# A nanobody against a phage gp6-like head-tail connector protein

Target, from Bacillota: MKISDVTIDDLKEYAHVYHNEDDKLFTSILAAGKSYIKGYTGLSIEKMDELEDITIVLFVLSNEMYDNRTFSVQDDKVNFVVKSILDMHSINLL

Starting nanobody: QVQLVETGGGLVQPGGSLRLSCTASGFTLSDDDVTWYRQAPGKQRELVAVITAEDDGTNYTDSVRGRFTISRDNTKNMVYLQMNSLKPEDTAVYYCNVLSSDSWGQGTQVTVSS

Computed backbone of the complex, before any changes:
Amino acid sequence: MKISDVTIDDLKEYAHVYHNEDDKLFTSILAAGKSYIKGYTGLSIEKMDELEDITIVLFVLSNEMYDNRTFSVQDDKVNFVVKSILDMHSINLL
Amino acid sequence: QVQLVETGGGLVQPGGSLRLSCTASGFTLSDDDVTWYRQAPGKQRELVAVITAEDDGTNYTDSVRGRFTISRDNTKNMVYLQMNSLKPEDTAVYYCNVLSSDSWGQGTQVTVSS
């Protein structure tokens, strides 16, 4: 699945959310997740669409933001596996 | 091709305020989510604030929540970041971007120093 094709329904299914009460929160989380990954890696959206690992990162980050009811993604609190995938594809580091 | 231009940065004392502006050529900013980022020396570019295209929903990283406000003026094709109660840790180059852009602007320097 391409990262640009991810919807809030996809995020809700991953998080096992089957009601619509948090749809606006999911909209904000989706926007924040994609923006975080782009800022971190320096990749274009077209490049991100080629990387299935990046799409997995979006789902993981979005679920963490939902579970914690926070919009913040801090570098020092990012899951090690997520950070490893982001660092692997990042043009900002090398 | 989208070109984004950031303005409004400067030197300010702690507790001060600045308003950053984001404008675009070749693109209507209301058509996509617009994100402000910042990059301090030696750090990765980090998310600051987002305004969504669908409903102008706003969200902020925790370190700026309650101090910064992102807004959009579609009549001028501009997005703003109002920064209040500035702290030395807010010192960075600030960038605006949209997901459809494949390039970054020059950014605008914000320096908060006593």

The site is mostly helical, running from K24 to Y40 on the target, with a loop around T70, F71 and S72 alongside. The nanobody's CDR3 hydrogen-bonds to target K38, framework residues Y37, L47 and W104 cover the stretch from A32 to G39, and CDR2 reaches S28 and F71.

All structures and binding outcomes here come from computer models of the complex, and none is measured. Each step mutates the reference, the best design so far. Mutations always refer to the nanobody, which is numbered sequentially rather than by an antibody scheme.

## CDR3 and its neighbors along the helix

Step 1 is L99F+S100N. L99 rests against target K34 and hydrogen-bonds to K38 through its backbone, while S100 grazes K38 and I45. By the model's reckoning, the variant binds about as well as the reference, which stays. The pose shifts, and F99 reaches target I3, S4, K34, K38 and M48 without the backbone bond, while N100 only brushes I45. The broader contact may simply offset what is lost.

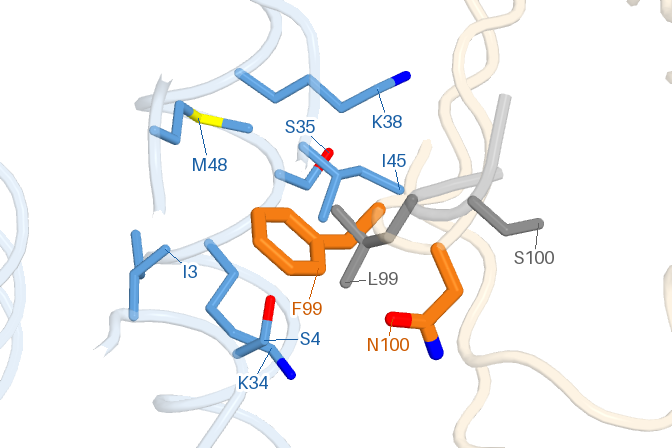
L99F+S100N near target K34, K38, I45 and M48, with old side chains in gray, new ones in orange and target residues in blue. The close-ups each come from a single predicted structure, whose polar contacts are dashed; the text goes by what most predictions agree on, which may be fewer bonds.

Step 2, S101P, replaces a serine whose backbone hydrogen-bonds to target K38. I'd call it neutral for predicted binding, and it is not kept. The nanobody shifts, P101 hardly meets K38, and L99 trades its own backbone bond for packing against that lysine. These bonds seem individually dispensable.

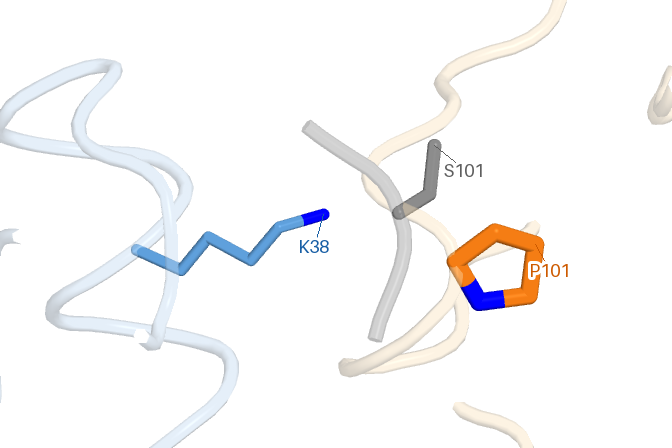
S101P beside target K38.

Step 3 is V50I+D102N. V50 in CDR2 skims target A31 and S35, and D102 in CDR3 skims S44. The pair is modeled to impair binding and is dropped. No reliable pose emerges. Isoleucine might crowd the helix, but the two mutations are not separated here.

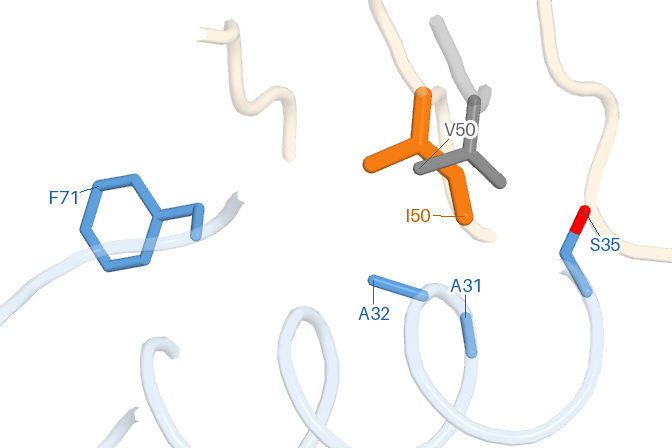
V50I with target A31, A32, S35 and F71.

Step 4, L99D, puts a carboxylate in place of the leucine lying against target K34. It is expected to lower affinity, so leucine stays. D99 forms a salt bridge with K34 and touches I45, but loses the backbone bond to K38. An exposed salt bridge probably repays too little for the lost nonpolar contact with the lysine's stem.

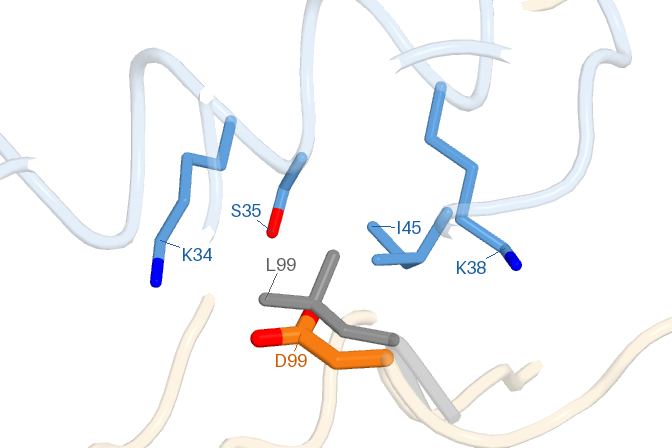
L99D among target K34, S35, K38 and I45.

Step 5, D33M, changes a CDR1 aspartate that only just reaches target A31. Here the call is that predicted binding is sharply down, and the mutation is discarded. The complex has no dependable pose, and so slight an original contact does not explain the size of the loss.

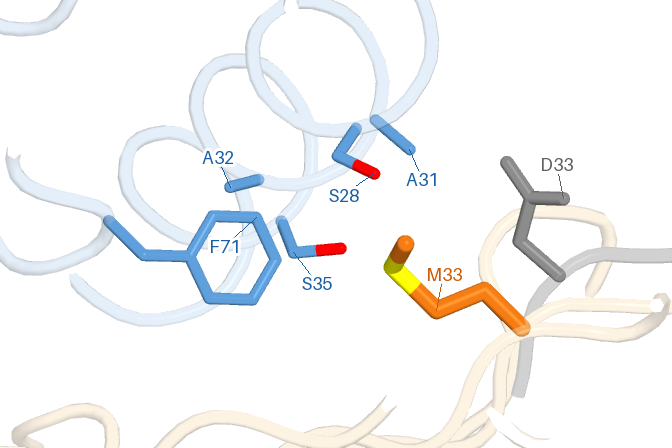
D33M with target S28, A31, A32, S35 and F71.

Step 6, N97D, charges a CDR3 asparagine that hydrogen-bonds to target K38. The model rates the variant level with the reference, which is unchanged. D97 gains a salt bridge to K38 and a hydrogen bond to S35, while nanobody T35 loses its bond to that serine. This looks like an exchange of polar partners with no net profit.

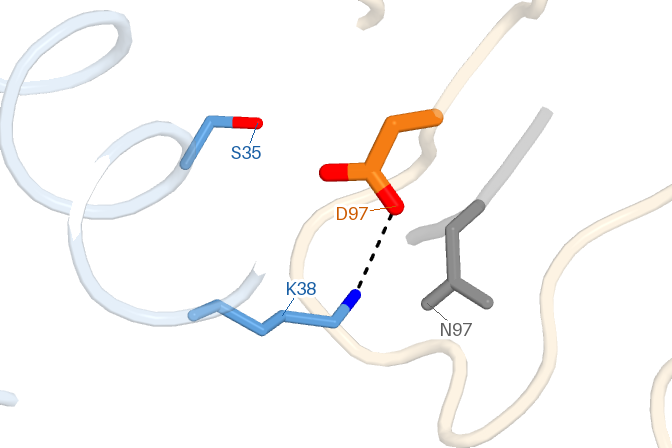
N97D with target S35 and K38.

Step 7 is D55T+S101E. D55 in CDR2 lightly touches target K24, and S101 has its backbone bond to K38. I'd call the pair neutral in the model, and neither is carried forward. T55 makes no lasting contact, and E101 keeps the backbone bond without adding a salt bridge. A main-chain interaction plausibly cares little about the side chain.

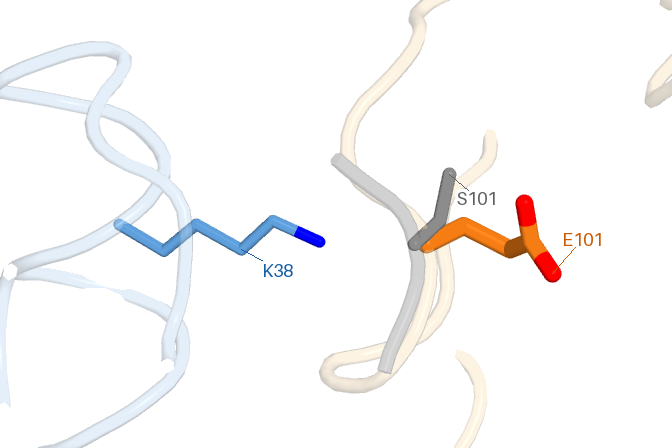
S101E beside target K38.

Step 8, N97G+L99Q, alters two residues that hydrogen-bond to target K38, one of which also lies on K34. As modeled, it appears to impair binding severely, and it is set aside. No trustworthy pose is found. Glycine may loosen the base of CDR3 and glutamine may weaken nonpolar packing, but the loss cannot be assigned to either.

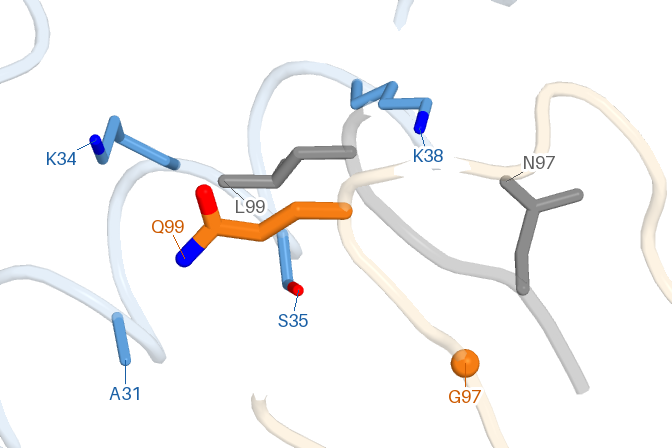
N97G+L99Q with target A31, K34, S35 and K38.

## CDR2 and the K24 to A32 stretch

Step 9, D55F, places an aromatic ring where aspartate grazes target K24. It is expected to raise affinity and becomes the reference. F55 packs against K24, and nanobody T52 and D33 settle onto S28 and A31, although N97, V98 and L99 lose their hydrogen bonds to K38. The ring probably covers the lysine's hydrocarbon stem, which the shorter aspartate and threonine do not manage.

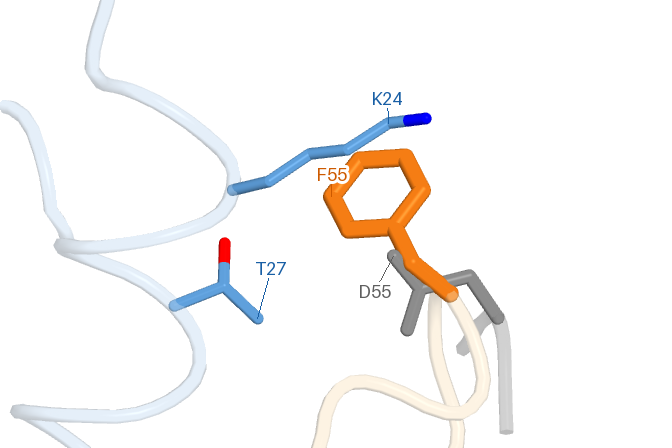
D55F with target K24 and T27.

Step 10, N59I, replaces a CDR2 asparagine that rests on target F71 in the reference. The call is that predicted binding is up, and I59 joins F55 in the new reference. Isoleucine contacts target S28, I29 and A32, and nanobody R65 gains a hydrogen bond to T70. This largely nonpolar patch likely suits a branched hydrocarbon better than an amide.

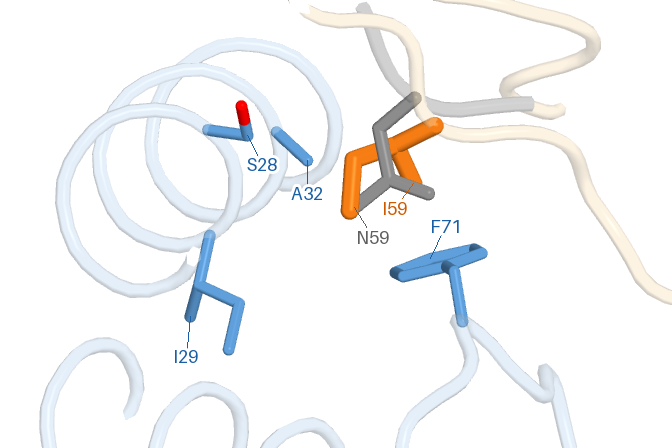
N59I among target S28, I29, A32 and F71.

## Around target K38 and S35

Step 11, S101T, adds a methyl group to the serine whose backbone binds target K38. By the model's reckoning, the variant matches the reference, so serine stays. T101 keeps the bond, and N97 and V98 regain theirs to K38. Extra hydrogen bonds to this lysine evidently do not guarantee a gain.

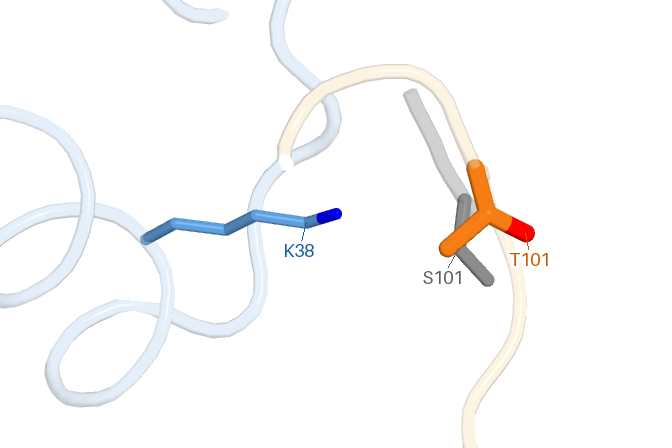
S101T beside target K38.

Step 12 is L99F alone, at a leucine now lying against target K34 and K38. I'd call it a draw for predicted binding, and it is not adopted. F99 contacts K34, K38 and I45 and makes a backbone bond to K38, while nanobody D102 gains a salt bridge to that lysine. Leucine may already supply most of the useful nonpolar cover.

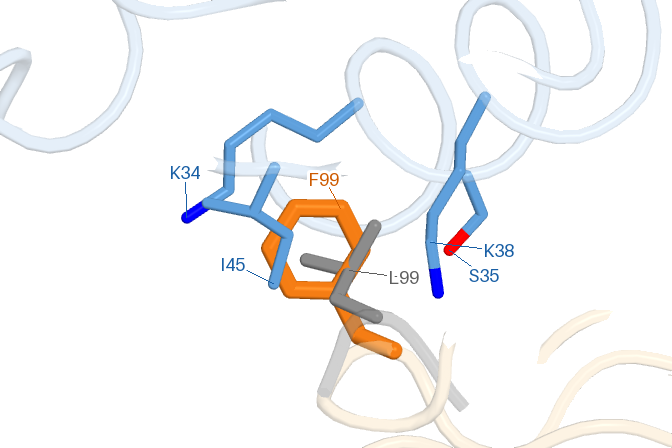
L99F among target K34, S35, K38 and I45.

Step 13 is V50N+D102N. V50 now touches target A32, and D102 sits near the like-charged E46. In the model the pair appears to enhance binding, and both mutations enter the reference. N50 packs on A31 and A32 and hydrogen-bonds to S35. N102 only brushes S44 and E46, and nanobody N97 and V98 again bond to K38.

The new bond to S35 and relief of charge repulsion could both contribute. D102N also appears in step 3, which hints that the choice at position 50 matters, but the reference has changed since then and neither mutation is isolated.

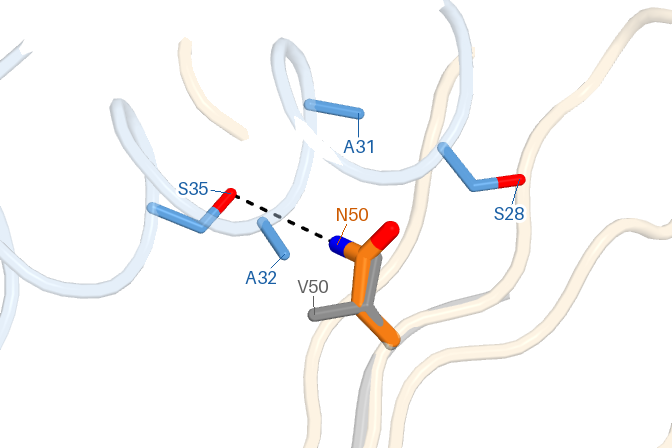
V50N with target S28, A31, A32 and S35.

Step 14 brings L99D to this reference, where L99 contacts target K34, K38 and I45 and has a backbone bond to K38. It is expected to reduce affinity and is dropped. D99 retains only the I45 contact, with no salt bridge this time. As in step 4, a short charged side chain seems a poor substitute for nonpolar packing.

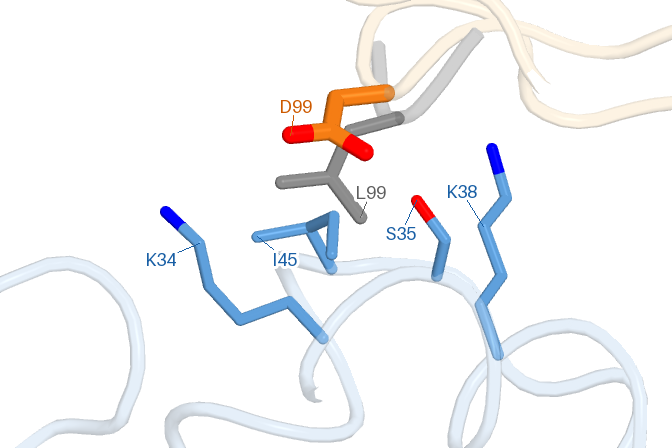
L99D among target K34, S35, K38 and I45.

## CDR2 and CDR3 at opposite ends of the site

Step 15 is F55G+L99I. F55 lies on target K24 and T27, and L99 on K34, K38 and I45. The call is that predicted binding is down, so the reference holds. G55 has no stable contact, whereas I99 preserves leucine's. Nanobody D56 gains a salt bridge to K24, and N97 and V98 lose their bonds to K38. Losing the ring is the likelier cause, given step 9, though L99I is not tested alone.

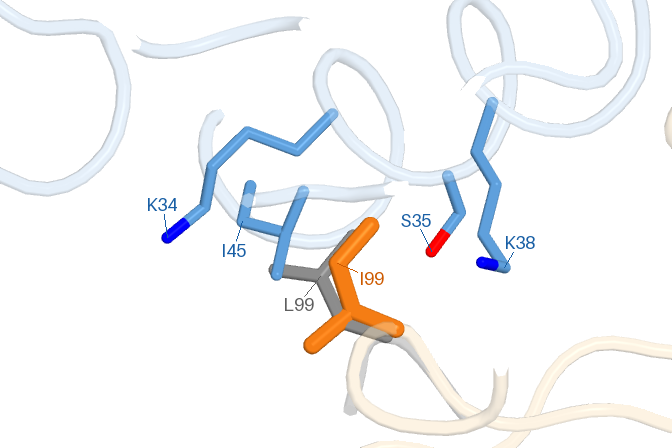
L99I among target K34, S35, K38 and I45.

Step 16, S100Q, lengthens a CDR3 serine that scarcely reaches target K38. The model finds the variant as good a binder as the reference, and serine stays. Q100 merely grazes I45, and the N97 and V98 bonds to K38 disappear. Position 100 seems too peripheral to matter much.

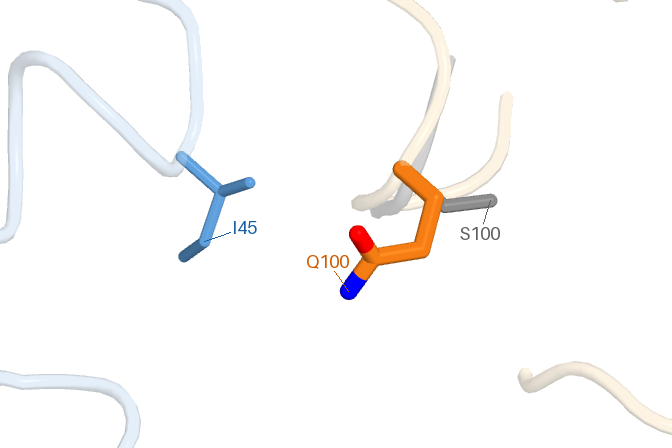
S100Q beside target I45.

## What the target wants

The best design is the reference from step 13, carrying V50N+D55F+N59I+D102N. It is predicted to bind far better than the start, and its interface is modeled with confidence.

Final nanobody: QVQLVETGGGLVQPGGSLRLSCTASGFTLSDDDVTWYRQAPGKQRELVANITAEFDGTIYTDSVRGRFTISRDNTKNMVYLQMNSLKPEDTAVYYCNVLSSNSWGQGTQVTVSS

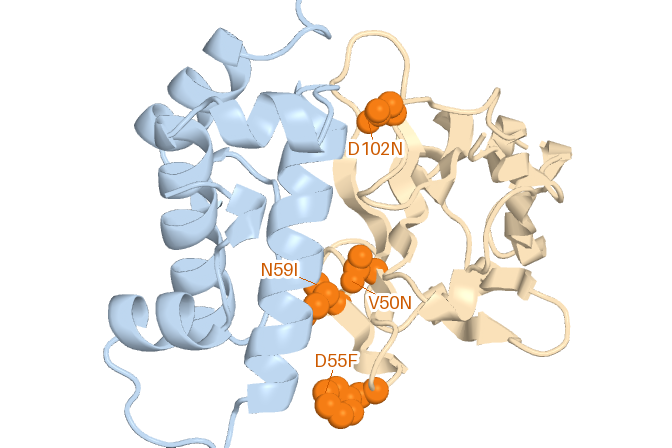
The whole final complex, with the target in pale blue, the nanobody in pale orange and side chains that differ from the start as orange spheres.

The predictions favor nonpolar packing from CDR2: an aromatic ring at position 55 over target K24 and T27, and a branched hydrophobic residue at 59 against S28, A32 and F71. They also favor asparagines at 50 and 102, supported only as a pair, one bonding to target S35 and the other removing a negative charge near E46.

Nanobody T35, Y37, L47 and W104, never mutated here, cover the helix from A32 to G39, while D62 and R65 bond to target T70. Position 99 does best with a hydrophobic side chain, leucine or phenylalanine, against target K34, K38 and I45. Positions 100 and 101 tolerate the substitutions tried.

The predictions argue against aspartate at 99, methionine at 33, and the pairs V50I+D102N, N97G+L99Q and F55G+L99I. Added salt bridges to the target's lysines bring no predicted gain in these variants, so the models favor covering the stems of those lysines over pairing with their charges.